The surface to be covered on this target, the universal stress protein of Vagococcus acidifermentans, is mostly positive. A long helix studded with lysine and arginine runs beside a strand that mixes hydrophobic and polar residues. A second helix adds a tyrosine and a histidine, and a few acidic residues sit among them. The binder is an antibody Fv, a VH and a VL domain. Every structure and every change in binding described here was computed by a model judging predicted interfaces, not measured at the bench.

Target sequence: MISLKEALTLAKNIHHILVGFDGSEQSKKALKHARSLADFAVSRVTVMQVFEPSTFSPSDTIMLEAIKKFHKEEDMRVRKEIRELTKQLDFPETVTVDILTKRGTPKRDIVAYAKHHQVDLIVVGATGTHGVERVLIGSTTSYILNHAHCNVLIVK
Starting binder, VH and VL: VH: EVQLVESGGGLVQPGGSLRLSCATSGFTTSSGYESWVRQAPGKGLVWIGEVKIKNGQVNYTPSLKDQFTISRDNAKNTLYLQMNSLRAEDTAVYYCTRPIDNEYGYDRGGFGYWGQGTLVTVSS VL: DIQMTQSPSSLSASVGDRVTITCRASQDVYQHLNWYQQKPGKAPKLLIYYADFLESGVPSRFSGSGSGTDFTFTISSLQPEDIATYYCQQTLVVPYTFGQGTKLEIK

Folding the sequences together gives this model.
């Protein structure tokens, strides 16, 4: 049986943490855990939110412009929220904190980013904004756990 | 009221060294990043590197890392570029630049503040 | 390093024309893409940041769009003062690379 500090020592070279964020309380807890881990050898924390694609019909040009405006405002609001949260958490000066947003498929895009950007640990909530009471691990988190190239920390 | 003013450019022989300065003023925060960018005559823009104002951490374009050293004197609000072992291909206008501030968290992007540049000519 | 490729390298258009310049990144840069205008003898001027945000004081005829690897810069109605070289730049990862530039001239 090993403590959290012993587990971090065995992992030793966690330099880049990727936090999957969707604004849920569990994703906020995931960010707080990443902050705690940043007291060790971590040099970079990336907070990533992937917005689901729109299913709207493209046949209405006025509706298309409204959707584009909504997506831009959504992106701005989320980036501001994440920036405010990371400021409140007071990451060490030795840690670069990045905020990344994308429209796409959360489970696939988080795994792809981690692979291409040499992420050492993915930190995600057990469920997201769509979690149901009887489900312990959401479908996005389950996919990430099964497909990531690196260790995954699941926060309840 | 925001100003960035480069100085220290001039004529230098191949193999020589030169230190450029960028005096900054009018910024209300002591945080963020400052960068050096160069442009050879008739050519495009090349990012050299940046310094994190608060802690002095520097990132470089890898191919330039051994030749250039970026530093900042926070007491004087002055950014420096030390250039060594200069060659003819280092002839360029050198700019200091700084990202815009915005409340939406667009860090280290959108270089909205630029000096007028200082010319460095490497010629025998 | 992420390579940024602009098309076309040069462009000639008439006043009032719609002008389109493209920028392609060698890797996904998400929306971390900026556009600059540079007139001869002057420093670059930021026009567009984060792919499609118009910088303060920039005329509304300028716009940007795209995400990922393919980005577009548009001047809706070309004016004589728009003669310049235009650059894209990614700011997702160091080094923050620029495109090679597009020189815009009036016919």
């Amino acid at each position: 049986m090993i403590s959290l500090k012993e587990a971090l020592t065995l992992a030793k070279n966690i330099h880049h943490i990727l936090v999957g964020f969707d604004g849920s309380e569990q994703s906020k807890k995931a960010l707080k855990h990443a902050r705690s881990l940043a007291d060790f050898a971590v040099s970079r924390v990336t907070v990533m939110q992937v917005f689901e694609p729109s299913t709207f019909s493209p046949s209405d040009t006025i509706m298309l412009e409204a959707i584009k405006k909504f997506h831009k405002e959504e992106d701005m609001r989320v980036r501001k929220e994440i920036r405010e949260l990371t400021k409140q958490l007071d990451f060490p000066e030795t840690v670069t904190v990045d905020i990344l947003t994308k429209r796409g498929t959360p489970k696939r895009d988080i795994v792809a980013y981690a692979k291409h950007h040499q992420v050492d640990l993915i930190v995600v909530g057990a469920t997201g904004t769509h979690g149901v009471e009887r489900v312990l691990i959401g479908s996005t988190t389950s996919y990430i756990l099964n497909h990531a190239h690196c260790n995954v920390l699941i926060v309840k | 009221e925001v100003q960035l003013v480069e100085s220290g450019g001039g004529l230098v022989q191949p193999g020589g060294s030169l230190r450029l300065s960028c005096a900054t003023s009018g910024f209300t925060t002591s945080s963020g990043y400052e960068s050096w960018v160069r442009q050879a005559p008739g050519k495009g823009l090349v990012w050299i590197g940046e310094v994190k104002i608060k802690n002095g951490q520097v990132n470089y374009t890898p191919s330039l890392k051994d030749q250039f050293t970026i530093s900042r004197d926070n007491a004087k609000n002055t950014l420096y570029l030390q250039m060594n072992s200069l060659r003819a291909e280092d002839t360029a206008v050198y700019y200091c630049t700084r990202p815009i501030d915005n409340e939406y968290g667009y860090d280290r992007g959108g270089f909205g503040y630029w000096g007028q540049g200082t010319l460095v000519t490497v010629s025998s | 390093d992420i390579q940024m490729t602009q098309s076309p390298s040069s462009l000639s258009a008439s006043v009032g024309d719609r002008v389109t310049i493209t920028c392609r990144a060698s890797q996904d840069v998400y929306q971390h893409l900026n556009w600059y205008q540079q007139k001869p003898g002057k420093a670059p001027k930021l026009l567009i940041y984060y792919a499609d945000f118009l910088e303060s004081g920039v005329p509304s005829r300028f716009s940007g769009s795209g995400s990922g690897t393919d980005f577009t810069f548009t001047i809706s109605s070309l004016q004589p003062e728009d003669i310049a070289t235009y650059y894209c730049q990614q700011t997702l990862v160091v080094p923050y690379t620029f495109g090679q530039g597009t020189k815009l001239e009036i016919k």

Residues are numbered sequentially along each chain, not by an antibody scheme. In the starting design, the third VH loop lay along the target's helix, where Glu103 paired with target Lys80 and Asp107 with target Arg83. VH Lys54 met target Glu93 at one edge. The VL contributed Asp28 and Tyr30 near target Lys102, Tyr50 against target Arg79, and Asp52 and Phe53 around target Lys72.

The first trial was VH Ser30Gly, in the first VH loop, where the serine had no steady contact with the target. The substitution ranked about level with the working design, which stayed unchanged. Glycine made no steady contact either. Elsewhere VH Tyr106 gained contact with target Ile99 while VL Tyr50 lost its hydrogen bond to target Thr101. With so little at stake at position 30 itself, a neutral result is unsurprising.

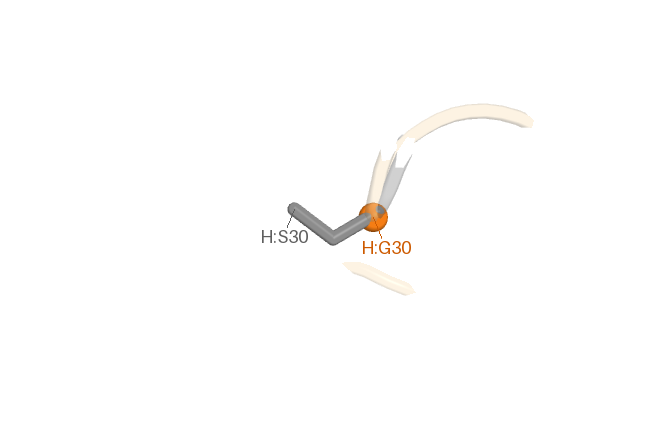
VH Ser30Gly, with the old side chain in gray and the new one in orange; no target residue, which would be blue, lies close enough to be drawn. Here and below, any dashes link polar atoms that lie close in one sampled model; the discussion ignores those that don't recur across predictions.

Next came VL Asp28Asn, in the first VL loop. The aspartate formed a salt bridge with target Lys102. The variant was predicted to impair binding severely, and the working design was kept. The model found no placement it could trust, so there are no new contacts to read. Asparagine is close to aspartate in size but neutral, so the lost charge opposite a lysine is the likely cause.

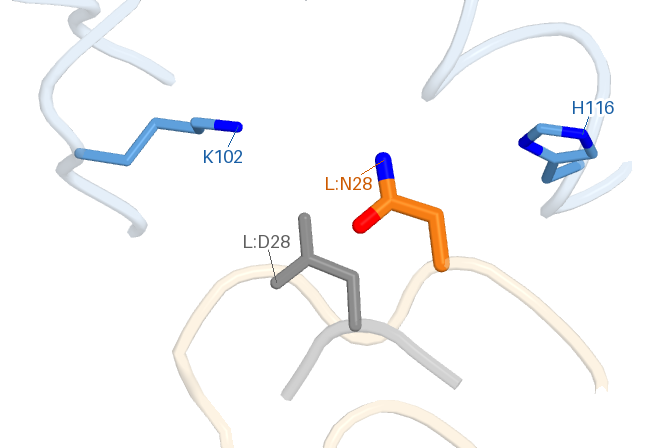
VL Asp28Asn, with target Lys102 and His116.

The following trial was VH Gly105Phe, in the third VH loop. Glycine has no side chain to offer, and its backbone hydrogen-bonded to target Arg79. Phenylalanine ranked better and was carried forward. Its ring lay against Arg79, its backbone now hydrogen-bonded to target Arg83, and neighboring Glu103 and Tyr104 both gained contact with target Lys80. The likely benefit is added aromatic surface where there had been none.

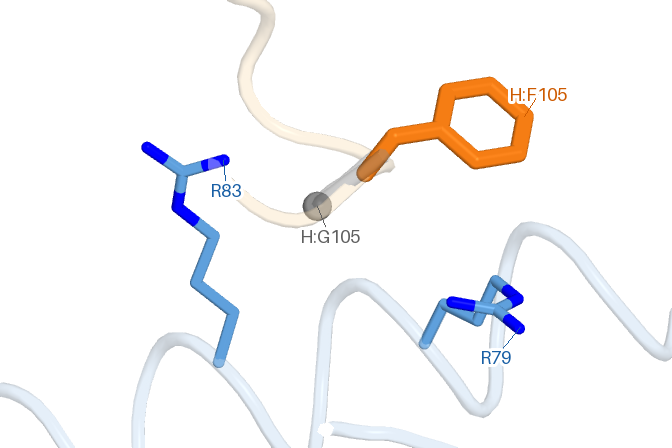
VH Gly105Phe, with target Arg79 and Arg83.

In the trial of VL Tyr30His, the original tyrosine touched target Leu100, Lys102 and Tyr113. Histidine ranked far worse, and the working design stood. Again no reliable pose emerged. Histidine's ring is smaller and more polar than tyrosine's, which probably suits this partly hydrophobic patch less well.

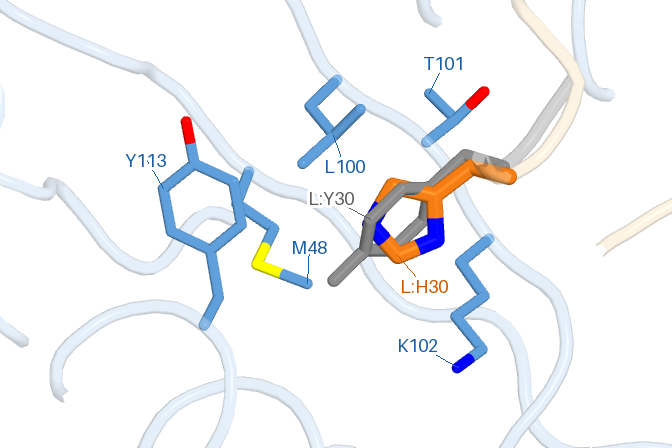
VL Tyr30His, with target Met48, Leu100, Thr101, Lys102 and Tyr113.

VH Glu103Leu tested a residue that both touched target Lys80 and formed a salt bridge with it. Leucine was predicted to impair binding by a wide margin and was not kept. Its backbone hydrogen-bonded to target Arg83, but the contacts with Lys80 were gone. A nonpolar side chain seems a poor fit for such charged surroundings.

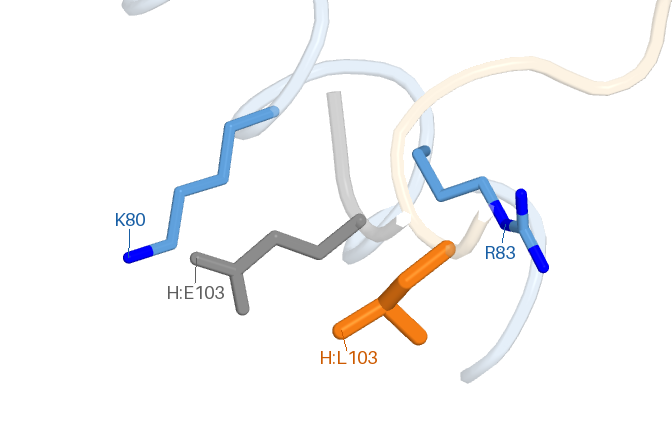
VH Glu103Leu, with target Lys80 and Arg83.

VH Asp101Gln came next, at a position where the aspartate formed a salt bridge with target Arg83. The two designs ranked about equal, so the aspartate stayed. Glutamine is neutral and made no steady contact. The model evidently set little value on this particular salt bridge, though the contacts do not show what made up for its loss.

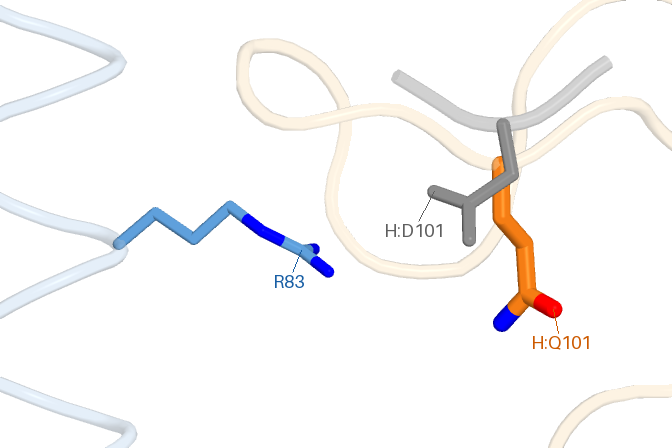
VH Asp101Gln, with target Arg83.

VH Tyr104Arg replaced a tyrosine that lay against target Met76 and Lys80. Arginine ranked worse, and the tyrosine was retained. The new side chain had only slight contact with Met76. Nearby, Glu103 lost its contact and salt bridge with Lys80, and Asn102 lost a backbone hydrogen bond to target Arg83, although VL Tyr30 gained contact with target Met48. A likely reason is repulsion: arginine adds positive charge to a surface already crowded with it.

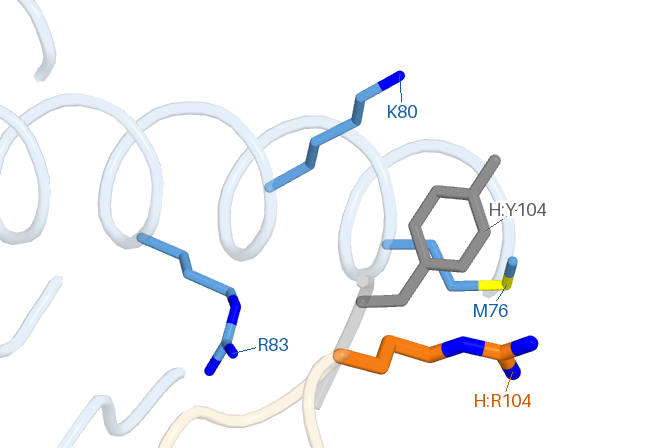
VH Tyr104Arg, with target Met76, Lys80 and Arg83.

The next trial returned to VH Asp101, still paired with target Arg83, and made it Asp101Glu. This too was predicted to make no real difference, and the working design was unchanged. Glutamate keeps the negative charge on a longer side chain, yet it made no steady contact, and the Asn102 backbone bond to Arg83 also disappeared. Together with the glutamine result, this suggests a tolerant position.

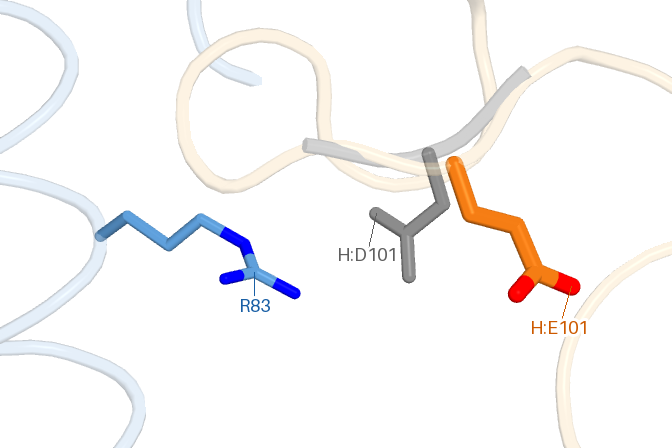
VH Asp101Glu, with target Arg83.

VH Tyr106Thr shortened a side chain that had only slight contact with target Arg83 and Ile99. The variant ranked about the same and was not adopted. Threonine kept a slight contact with Arg83 alone. The tyrosine was contributing little in this pose, so there was probably little to lose.

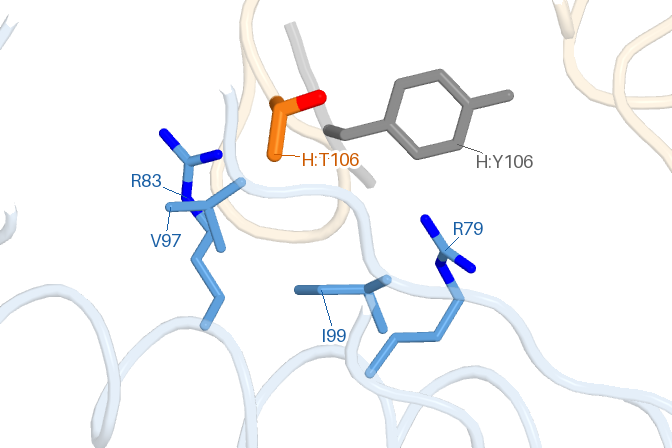
VH Tyr106Thr, with target Arg79, Arg83, Val97 and Ile99.

In VL Tyr50Glu, the tyrosine being replaced lay against target Arg79 and hydrogen-bonded to both Arg79 and Thr101. Glutamate ranked far worse, and the working design remained. No dependable pose was found. A negative charge might have been expected to suit an arginine, so the likelier cost is the loss of the broad aromatic ring.

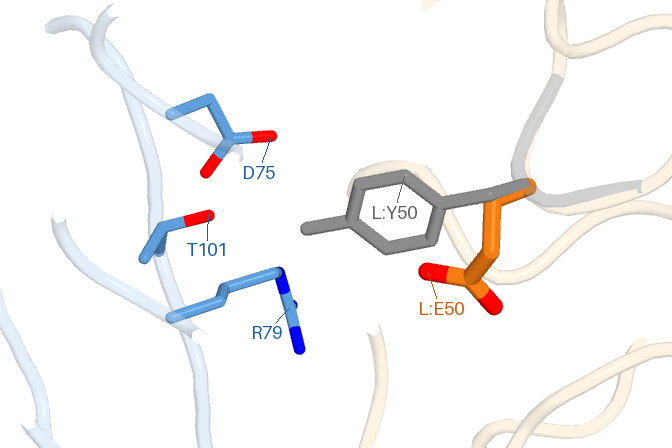
VL Tyr50Glu, with target Asp75, Arg79 and Thr101.

VL Leu92Asp changed the third VL loop, where the leucine lay against target His117. Aspartate was predicted to improve binding greatly and joined the working design. It kept contact with His117 and added a hydrogen bond to it. At the far edge, VH Ser30 now hydrogen-bonded to target Glu93, VH Ser31 touched Glu93, and VH Lys52 touched target Thr94. In exchange, Lys52 lost its bond to the backbone of Glu93, and VL Asp28 and Tyr30 lost their contacts with Lys102. The probable local reason is that a polar, acidic group suits histidine better than a greasy one.

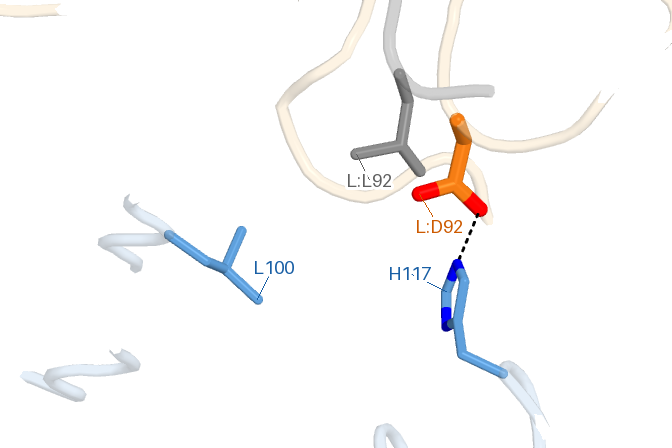
VL Leu92Asp, with target Leu100 and His117.

VH Lys52Ser, in the second VH loop, removed a lysine that touched target Thr94 and hydrogen-bonded to target Thr96. Serine ranked worse, and the lysine stayed. The serine had no steady contact, and Ser31 lost its touch on Glu93, while the side chain of Asn55 gained a hydrogen bond to the backbone of Thr94. Serine is probably too short to do the lysine's work.

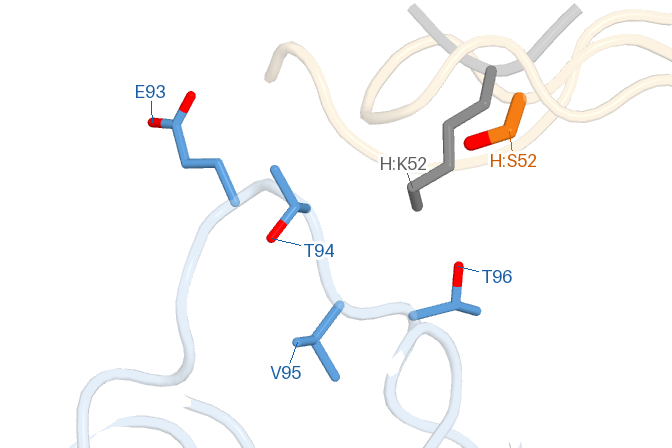
VH Lys52Ser, with target Glu93, Thr94, Val95 and Thr96.

VH Phe105Tyr revisited the phenylalanine, which lay against target Arg79 while its backbone bonded to Arg83. Tyrosine was predicted to impair binding, so phenylalanine was kept. The ring still met Arg79, but the backbone bond was lost; VL Tyr30 gained contact with Lys102. The added hydroxyl found no hydrogen bond on the target, so it may bring a polar group with nothing to repay it.

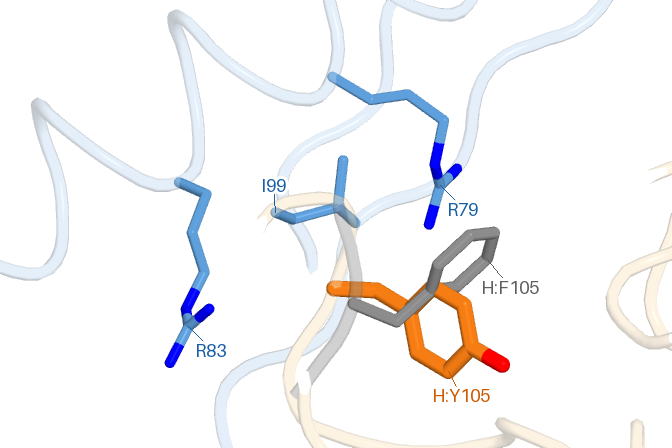
VH Phe105Tyr, with target Arg79, Arg83 and Ile99.

VH Tyr106Gln tested a tyrosine that was by now better engaged. It touched target Arg83, Thr86, Lys87, Val97 and Ile99, and its side chain hydrogen-bonded to Thr86 and to the backbones of Arg83 and Lys87. Even so, glutamine ranked about level, and the tyrosine stayed. Glutamine bonded to Arg83 and Thr86 and touched Arg83 and Val97. Elsewhere VH Arg108 reached target Thr96 and VL His32 bonded to target Asp98. Glutamine's own polar group probably made good much of the loss.

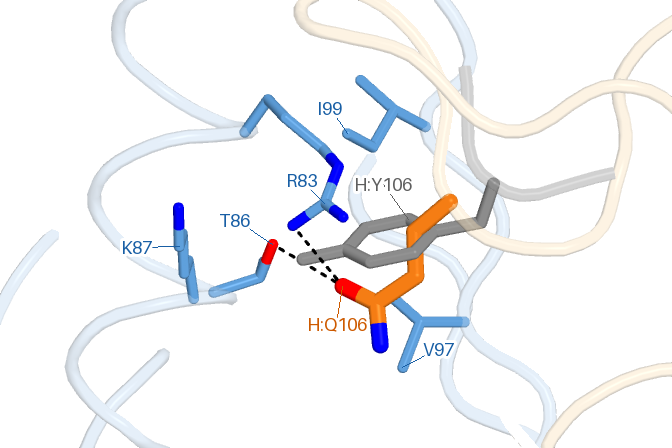
VH Tyr106Gln, with target Arg83, Thr86, Lys87, Val97 and Ile99.

VH Glu103Lys reversed the charge of a residue that lay against target Lys80. The prediction barely moved, and glutamate was retained. The new lysine sat near Lys80, like charge beside like, while VL Tyr30 gained contact with Lys102. The contacts do not explain why this cost so little, though lysine, unlike leucine, is at least polar.

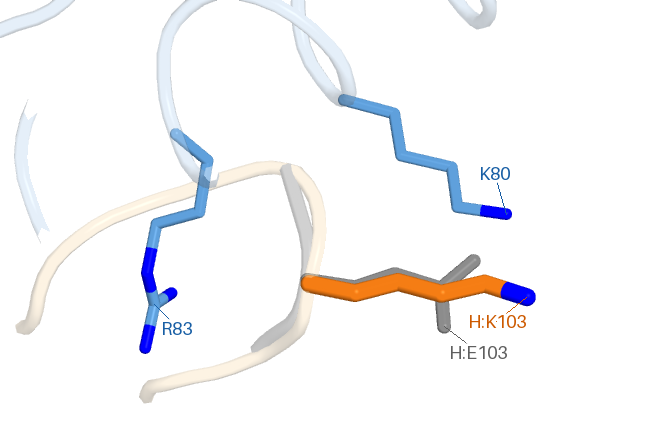
VH Glu103Lys, with target Lys80 and Arg83.

VH Asp107Asn neutralized an aspartate that by this stage sat near target Asp98, an unfavorable pairing of like charges. The variant ranked about the same and was set aside. Asparagine made no steady contact. VL Tyr30 gained contact with Lys102, but VL Phe53 lost contact with Arg79, and VL Asp52 no longer sat near the like charge of target Asp75. Relief from repulsion may have been offset by the lost contact.

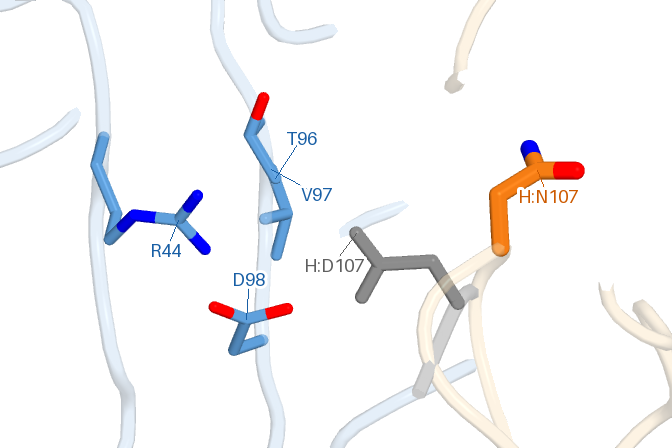
VH Asp107Asn, with target Arg44, Thr96, Val97 and Asp98.

VH Asn102Glu altered a residue whose backbone hydrogen-bonded to target Arg83. Glutamate ranked better and entered the working design. Its side chain made no steady contact, and the gains came from its neighbors: Glu103's backbone bonded to Arg83, Tyr104 touched Arg83, and Phe105 touched Met76. The Asp101 salt bridge, the Phe105 backbone bond to Arg83 and the Ser31 contact with Glu93 were lost. An extra negative charge near this positive helix may help at a distance, but that is only an inference.

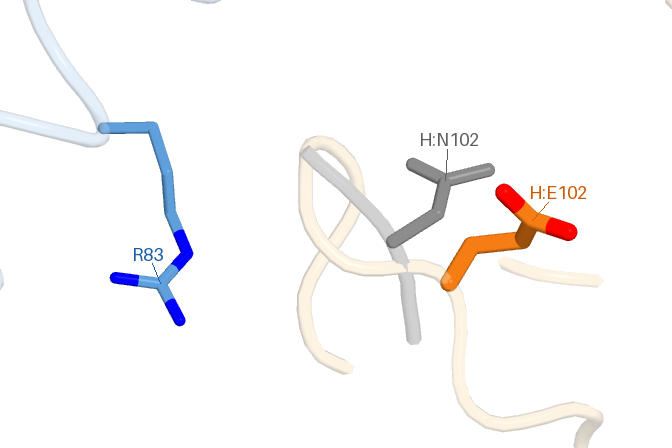
VH Asn102Glu, with target Arg83.

The best design therefore carried VH Asn102Glu, VH Gly105Phe and VL Leu92Asp, and was predicted to bind far better than the start.

Final binder, VH and VL: VH: EVQLVESGGGLVQPGGSLRLSCATSGFTTSSGYESWVRQAPGKGLVWIGEVKIKNGQVNYTPSLKDQFTISRDNAKNTLYLQMNSLRAEDTAVYYCTRPIDEEYFYDRGGFGYWGQGTLVTVSS VL: DIQMTQSPSSLSASVGDRVTITCRASQDVYQHLNWYQQKPGKAPKLLIYYADFLESGVPSRFSGSGSGTDFTFTISSLQPEDIATYYCQQTDVVPYTFGQGTKLEIK

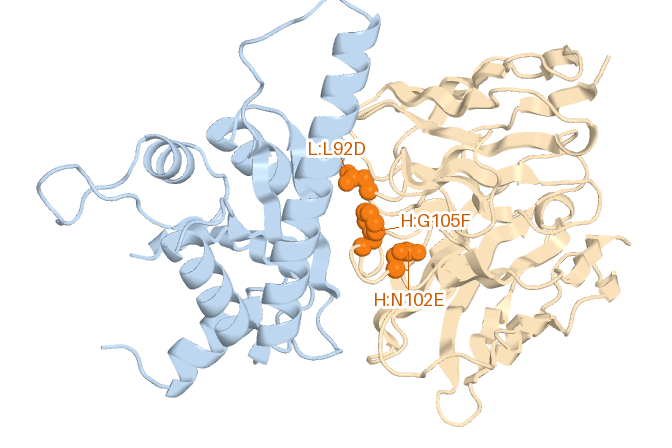
The whole final complex, with the target in pale blue, the binder in pale orange and the side chains that differ from the start as orange spheres.

For this target, the predictions favor aromatic side chains where the third VH loop meets the helix. Position 105 wanted phenylalanine rather than glycine or tyrosine, and Tyr104, against Met76 and the basic residues around it, should not become arginine. On the VL, Tyr30 and Tyr50 are best left alone, since histidine and glutamate respectively were heavily penalized. Charge matters by location: aspartate is favored at VL 28 near Lys102 and at VL 92 beside His117, and lysine at VH 52 near Thr94 and Thr96. At VH 102 glutamate is favored over asparagine, for reasons that remain indirect. VH 103 accepted glutamate or lysine but not leucine, although the two replacements were tried in different backgrounds. VH 30, 101, 106 and 107 tolerated what was tried and offer less leverage. The pairings of VH Lys54 with Glu93, VH Arg108 with Asp98 and VL Asp52 with Lys72 look sensible but were never tested. Above all, avoid adding positive charge at VH 104 or trimming the VL tyrosines, and do not assume that every visible salt bridge earns its keep.